How can a small protein grip a surface made largely of loops, where exposed backbone groups, prolines and charged side chains lie close together? This site on a META domain-containing protein from Lysobacter poses that problem: a binder must cover nonpolar patches while replacing the hydrogen bonds that polar groups make with water.

Target sequence: MNTRTALIATTLFLSTAACASADATGDMAGTARGDAAATGAERERTARFSPTELSNTGGWTLESADAAGGAGIAELRAPGIAFEMTFSNGEVSASGGCNRLRGTYTVAGKRLDMTLAIATRMSCTDDKNLADRSFSELMGQSFKVELIEPQPYRMRLTSDSGQVLVFQAKPIPL

Starting minibinder, 63 residues: NYDALRSDRYAPYLVEAKNEEAKREYIRRLKETPGVVRIEEDGLVLFIILDLDSPAARAILQQ

Here is the predicted structure of the unmutated complex.
Amino acid sequence: MNTRTALIATTLFLSTAACASADATGDMAGTARGDAAATGAERERTARFSPTELSNTGGWTLESADAAGGAGIAELRAPGIAFEMTFSNGEVSASGGCNRLRGTYTVAGKRLDMTLAIATRMSCTDDKNLADRSFSELMGQSFKVELIEPQPYRMRLTSDSGQVLVFQAKPIPL
Amino acid sequence: NYDALRSDRYAPYLVEAKNEEAKREYIRRLKETPGVVRIEEDGLVLFIILDLDSPAARAILQQ
Repeated sequence: MNTRTALIATTLFLSTAACASADATGDMAGTARGDAAATGAERERTARFSPTELSNTGGWTLESADAAGGAGIAELRAPGIAFEMTFSNGEVSASGGCNRLRGTYTVAGKRLDMTLAIATRMSCTDDKNLADRSFSELMGQSFKVELIEPQPYRMRLTSDSGQVLVFQAKPIPL
Repeated sequence: NYDALRSDRYAPYLVEAKNEEAKREYIRRLKETPGVVRIEEDGLVLFIILDLDSPAARAILQQ
């Protein structure tokens, strides 16, 4: 019995046999959904995701922030500034500048309203303190929310004054 | 406004498995769950589309 050969082949095939299990798109066979039905559902989701469940991710990392007219908001894009938000049960928190910011949020239809008025009381470098003020003020506006496919899963927020923020979803650890 | 109601029928759910074995087991259970419309893999990350007309699919979101 040559266990050496079996161990090597087993290790490699476990990775590639996961391909057979990773034929996870076998939902074509398992769900019996026709390709046309899946195509229709996919287009509808792309155009029409409901933003009512922002807690269905592990958080939202700021990818871009643009002023009205499209210029980047420099203090939110500076080195060492990386804002992230989490939403749960009407409470929102954010971090990525100097302090942890907290507040409340509501979603009604495709509108997101929040306040990030509560902060821890650290003092940091000027750029981080500025980033916190800028982010807190910006996020106090009302936003239209659009959920964007394909991967990575994104959220685009557009304020009535024309500012645009894009966040990338973080996965929930299983 | 029936189309607006139908536009809320589907929910994305984004998760990351601890390892490949856990991922395979989770996918196996998802495939047995009515209302799992699509599963997209990127490494250990799963992007899942759920049909909220399915009670079994809604239960996934409530875990």

All structures and binding changes here are computed, not measured at the bench. Each trial mutates the working design, meaning the best so far, and is compared with it. Mutated residues always belong to the binder.

## Trial 1: Ser7Gly

Predicted affinity after Ser7Gly stands about level with that of the working design. This loop serine rests against target Arg48, whereas glycine only grazes Arg48 and Ser50. The serine contact seems dispensable, but the mutation is not kept.

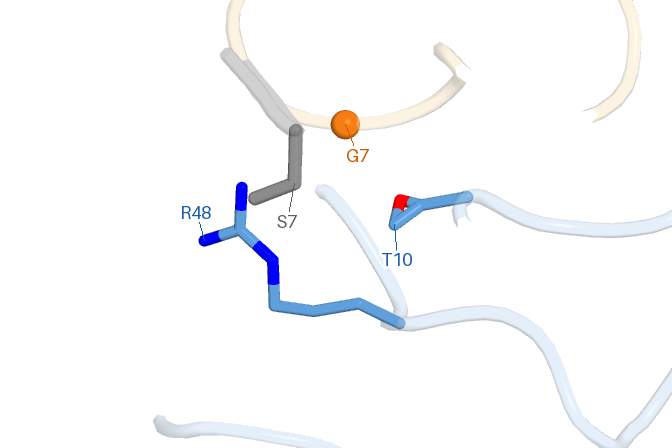
Ser7Gly near target Arg48, with the old binder overlaid on the new pose (old side chain gray, new orange, target blue). Throughout, dashed lines are the polar contacts of just the one model drawn; the text follows the consensus of the predictions, so the two can differ.

## Trial 2: Pro12Ala

Pro12Ala is predicted to make binding neither stronger nor weaker, and is set aside. In the first strand, alanine keeps proline's contacts with target Asn56 and Tyr153 but trades packing against Phe49 for a backbone hydrogen bond to Glu53. The changes may cancel.

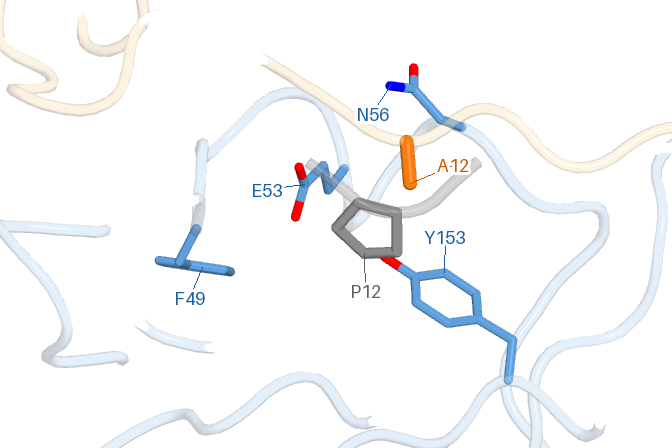
Pro12Ala with target Phe49, Glu53, Asn56 and Tyr153.

## Trial 3: Phe47Ile

The computed effect of Phe47Ile on affinity is detrimental, so phenylalanine stays. Its ring extends from the third strand to target Glu149 and Tyr153, while isoleucine meets Gln151 instead. A shorter, branched side chain probably covers this loop less well.

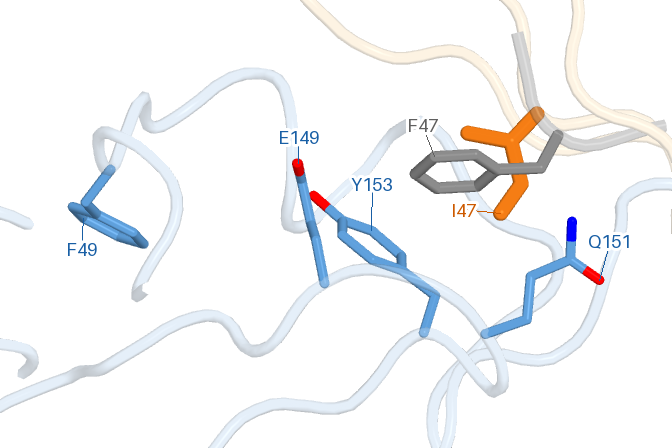
Phe47Ile with target Glu149, Gln151 and Tyr153.

## Trial 4: Tyr26Trp + Ile27His

Calculations indicate that Tyr26Trp + Ile27His is roughly neutral toward complex formation, and the pair is dropped. In the first helix, tryptophan meets target Leu174 as tyrosine does, and position 27 has no lasting contact either way. The larger ring brings no evident advantage.

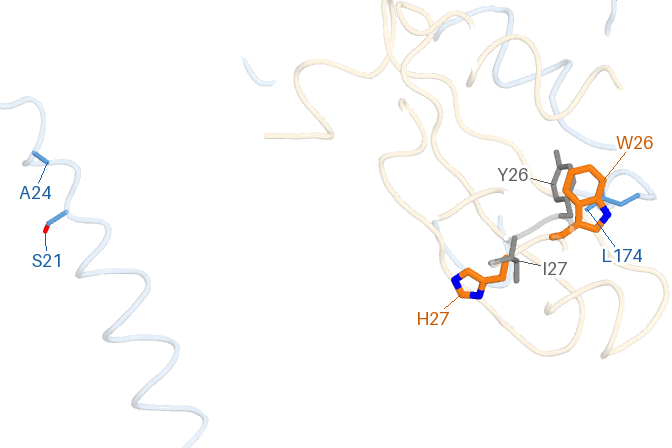
Tyr26Trp + Ile27His with target Ser21, Ala24 and Leu174.

## Trial 5: Ala11Thr

Ala11Thr is modelled as favorable for binding and enters the working design. Alanine has no consistent partner, but threonine hydrogen-bonds from the first strand to target Asn56. That bond plausibly helps, as may a shift bringing binder Pro12 against target Glu53 and binder Asp42 against target Gln151.

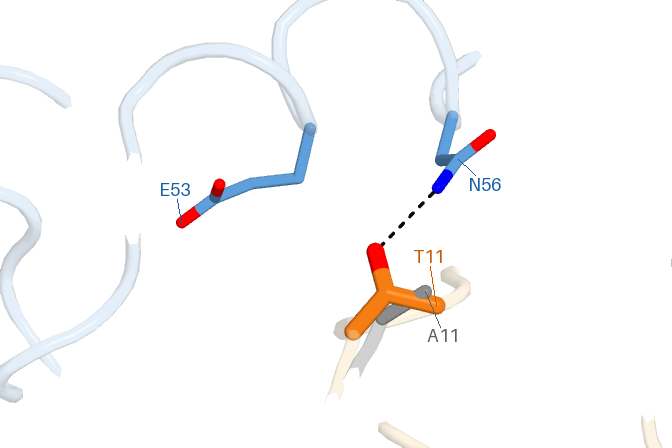
Ala11Thr with target Glu53 and Asn56, the old binder overlaid on the new pose.

## Trial 6: Tyr2Phe + Phe47Tyr

Predicted affinity after Tyr2Phe + Phe47Tyr falls below that of the working design, so neither is kept. Loop position 2 now brushes target Glu149. Tyr47 retains the contact with target Tyr153, adds packing against Glu149 and Gln151, and hydrogen-bonds to Glu149. These added contacts do not explain the decline.

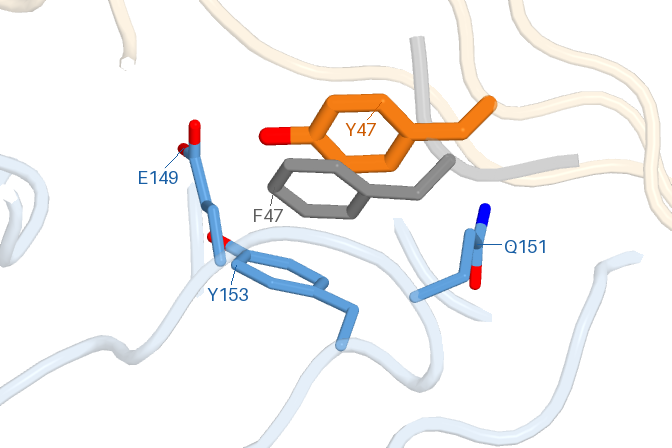
Phe47Tyr with target Glu149, Gln151 and Tyr153.

## Trial 7: Glu16Pro

The expected effect of Glu16Pro is much weaker binding, and it is rejected. In the first strand, Glu16 lies against target Pro171 and pairs its backbone with Ile172 and Leu174. The variant cannot be placed reliably. Proline lacks an amide hydrogen and restricts the backbone, which probably disrupts the pairing.

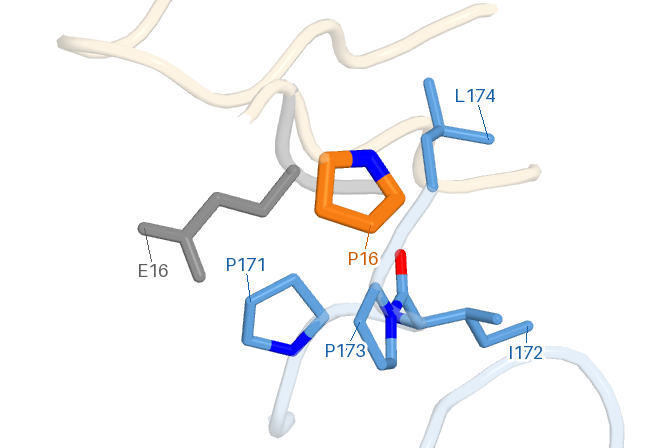
Glu16Pro overlaid on the earlier pose, with target Pro171 through Leu174.

## Trial 8: Phe47Gln

Phe47Gln has a detrimental effect on computed affinity and is discarded. Phenylalanine sits against target Tyr153, whereas glutamine only skims that residue and Glu149 through Gln151. A flexible amide seems a poor substitute for the ring's broad face.

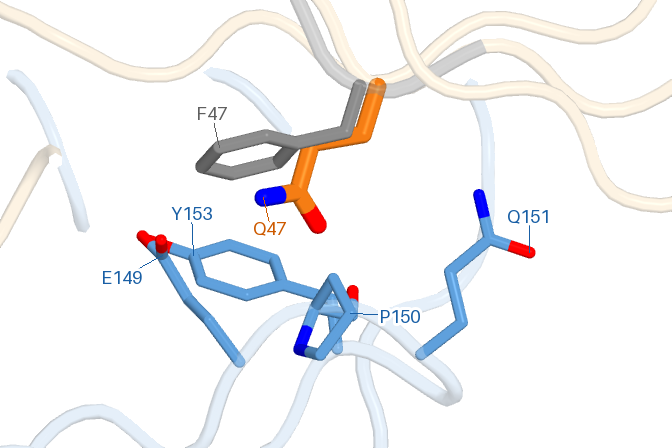
Phe47Gln with target Glu149, Pro150, Gln151 and Tyr153.

## Trial 9: Thr11Ser

Calculations find Thr11Ser about neutral toward complex formation, so threonine remains. Both residues hydrogen-bond to target Asn56, suggesting that threonine's methyl group contributes little.

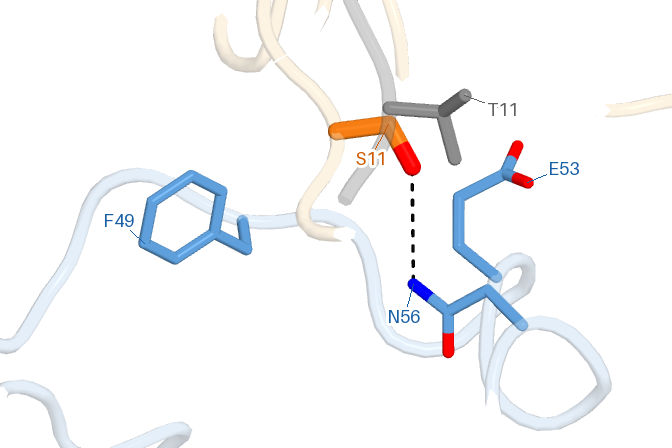
Thr11Ser with target Phe49, Glu53 and Asn56.

## Trial 10: Leu61Gly

Leu61Gly is modelled as unfavorable for binding and is not retained. Either residue makes only glancing contact with target Asn56, so the interface offers no clear explanation. Glycine may destabilize the binder's second helix, where it sits.

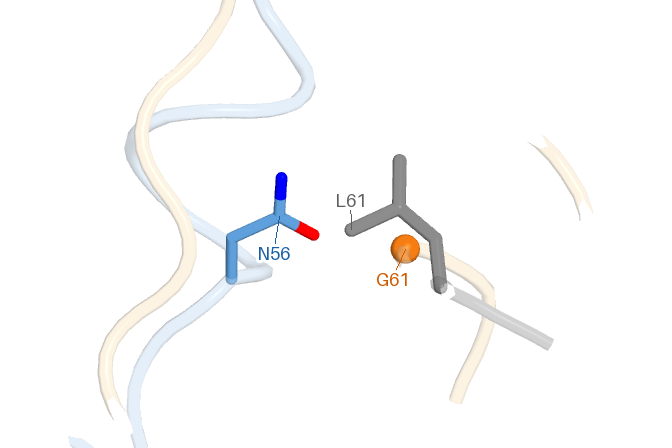
Leu61Gly with target Asn56, the old binder overlaid on the new pose.

## Trial 11: Glu16Tyr + Glu40Lys

Predicted affinity after Glu16Tyr + Glu40Lys stands below that of the working design, which is unchanged. Tyr16 preserves the backbone pairing. In the second strand, Lys40 replaces a faint contact with target Gln151 with a salt bridge to Glu149. The contacts leave the loss unexplained, though exposed salt bridges often contribute little.

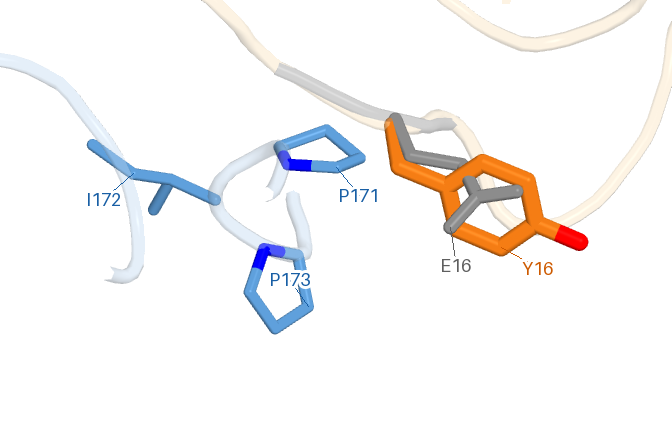
Glu16Tyr with target Pro171 through Pro173, the old binder overlaid on the new pose.

## Trial 12: Leu14Ala + Val15Thr + Tyr26Leu + Glu40Asp

Leu14Ala + Val15Thr + Tyr26Leu + Glu40Asp is expected to weaken binding greatly, and is rejected. No dependable pose emerges. Beforehand, Leu14 nestles against target Tyr153, Ala169 and Pro171, binder Val15 and Tyr26 meet target Leu174, and binder Glu40 grazes target Gln151. Lost nonpolar packing is a plausible cause, but no mutation can be singled out.

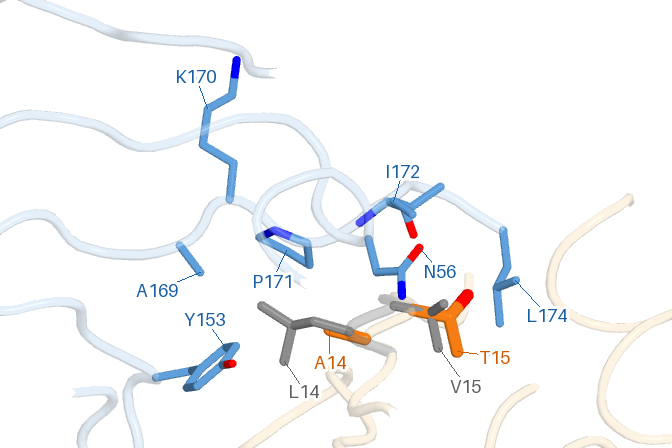
Leu14Ala + Val15Thr overlaid on the earlier pose, with target Tyr153, Ala169, Pro171 and Leu174.

## Trial 13: Leu5Ile + Arg38Ile

The computed effect of Leu5Ile + Arg38Ile on affinity is severely detrimental, so both are dropped. Loop residue Leu5 only brushes target Arg48, and Arg38, in the binder's second strand, has no stable target partner. Such sparse contacts cannot explain why the variant lacks a reliable pose.

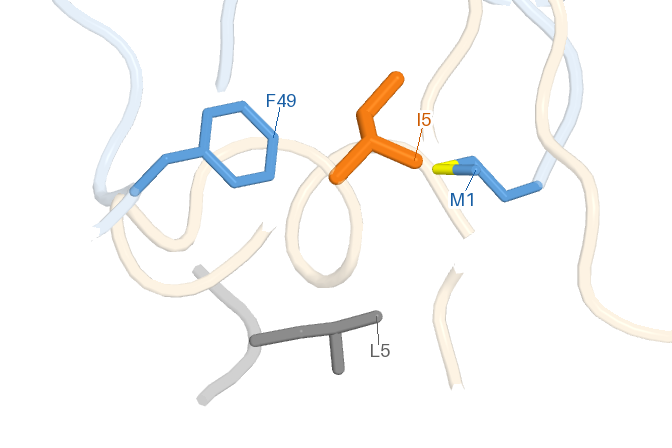
Leu5Ile overlaid on the earlier pose, with target Met1 and Phe49.

## Trial 14: Pro12Ala + Tyr26Val

Calculations indicate that Pro12Ala + Tyr26Val favors complex formation, and both join the working design. Ala12 again adds a backbone hydrogen bond to target Glu53, while the smaller Val26 still reaches target Leu174. Pro12Ala alone is neutral in the starting design, so the gain may reflect valine, the combination, or the threonine now at position 11.

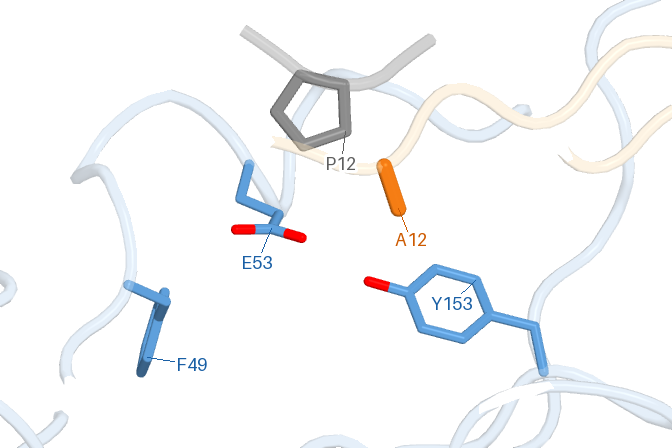
Pro12Ala with target Phe49, Glu53 and Tyr153.

## Trial 15: Ser7Gly + Thr11His + Tyr13Lys + Leu61Asn

Ser7Gly + Thr11His + Tyr13Lys + Leu61Asn is modelled as favorable for binding, and all four are carried forward. His11 gives up the bond to target Asn56 for one to Ser50 and leans on Glu53, while binder Asn61 now hydrogen-bonds to target Asn56. Lys13 keeps tyrosine's contacts with target Asn56 and Ile172.

Gly7 exchanges packing against target Ala47 for light contacts nearby. In the shifted pose, binder Arg6 forms salt bridges with target Glu53 and Glu149, as binder Arg38 loses one to Glu149. This reorganized polar network may underlie the gain, which belongs to the whole set.

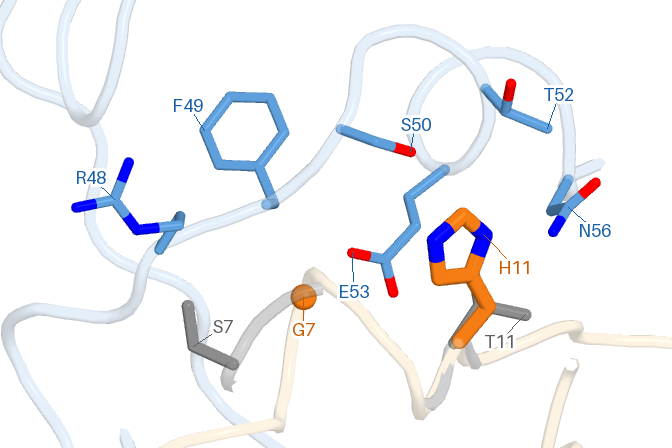
Thr11His + Ser7Gly with target Arg48, Ser50, Glu53 and Asn56, the old binder overlaid on the new pose.

## Trial 16: Glu16Lys + Phe47Arg

Predicted affinity after Glu16Lys + Phe47Arg stands far below that of the working design, and neither is kept. Lys16 maintains the backbone pairing. Arg47 gains a salt bridge to target Glu149 but loses Pro150 and Tyr153, and binder Glu40 lets go of target Pro150 and Gln151. The charge pair apparently cannot offset these losses, although Lys16 may also carry a cost.

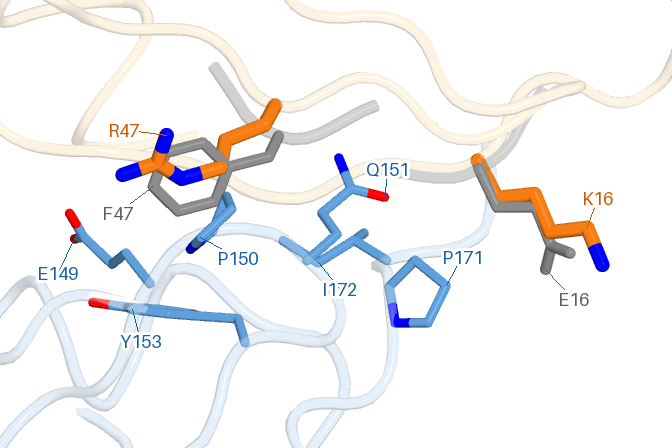
Glu16Lys + Phe47Arg with target Glu149, Pro150, Tyr153, Pro171 and Ile172.

## Trial 17: Asp3Tyr + Gly7Ser + Ala12Pro + Val26Tyr

The expected effect of Asp3Tyr + Gly7Ser + Ala12Pro + Val26Tyr is much weaker binding, so the set is discarded. Loop residue Tyr3 newly grazes target Leu147 and Ile148, binder Ser7 disengages, and Tyr26 still meets target Leu174. Pro12 forfeits the backbone bond to target Glu53, and binder Lys13, Leu14 and Glu40 each lose some packing. These losses may act together.

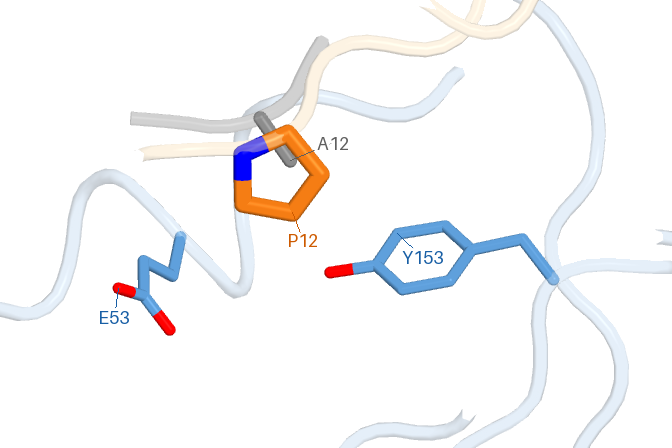
Ala12Pro with target Glu53 and Tyr153.

## Trial 18: Glu16Tyr + Ala22Glu + Leu30Arg + Val45Leu

Calculations indicate that Glu16Tyr + Ala22Glu + Leu30Arg + Val45Leu strongly disfavors complex formation, and it is rejected. Glu16 and third-strand Val45 both lie against target Pro171, while first-helix Ala22 and Leu30 have no regular target contact. Larger residues might crowd the proline, or new charges might disturb the fold, but without a trustworthy pose the cause remains open.

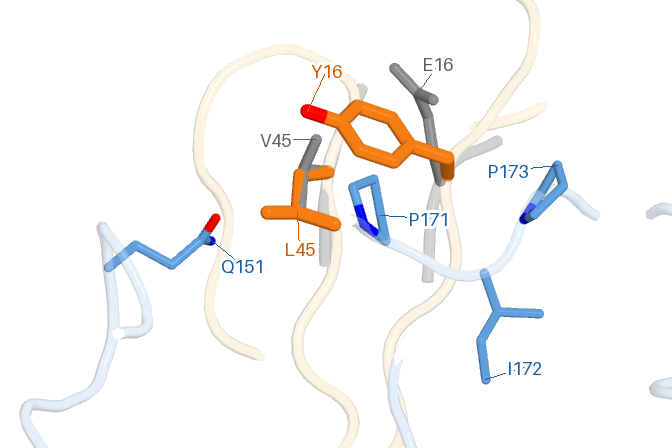
Glu16Tyr + Val45Leu overlaid on the earlier pose, with target Gln151 and Pro171 through Pro173.

## What the predictions favor

The best design comes from trial 15 and is predicted to bind far better than the start, with a confidently modelled interface. Overall, it carries Ser7Gly + Ala11His + Pro12Ala + Tyr13Lys + Tyr26Val + Leu61Asn.

Final sequence: NYDALRGDRYHAKLVEAKNEEAKREVIRRLKETPGVVRIEEDGLVLFIILDLDSPAARAINQQ

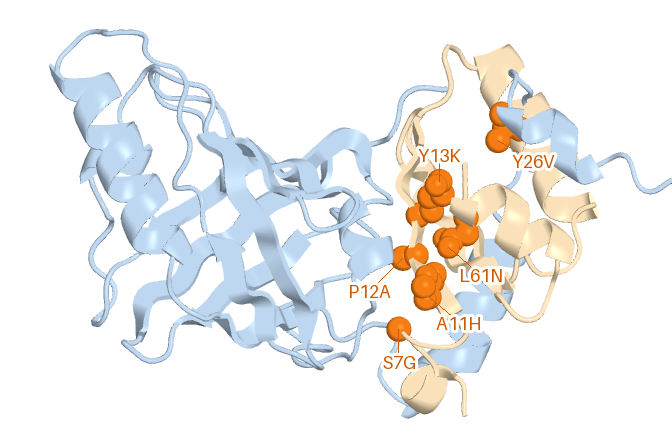
The final complex, with the target pale blue, the binder pale orange and side chains that differ from the start as orange spheres.

The predictions favor a binder strand whose backbone is free to hydrogen-bond, through positions 12, 14 and 16, to target Glu53, Asn56, Ile172 and Leu174. Nonpolar side chains support it: binder Leu14 and Val45 cover target Pro171, and binder Val15 and Val26 cover target Leu174. At position 47, phenylalanine against the target loop from Glu149 to Tyr153 fares best among the variants tried.

Around this core, the models favor a hydrogen-bonding side chain at position 11. The best design also places Asn61 by target Asn56, Arg6 between target Glu53 and Glu149, and Glu40 against target Pro150 and Gln151, though none of these is tested alone. The predictions argue against proline at 16, glycine at 61, and trading the ring at 47 for a branched or flexible polar side chain. They also caution against giving up packing merely to gain a salt bridge.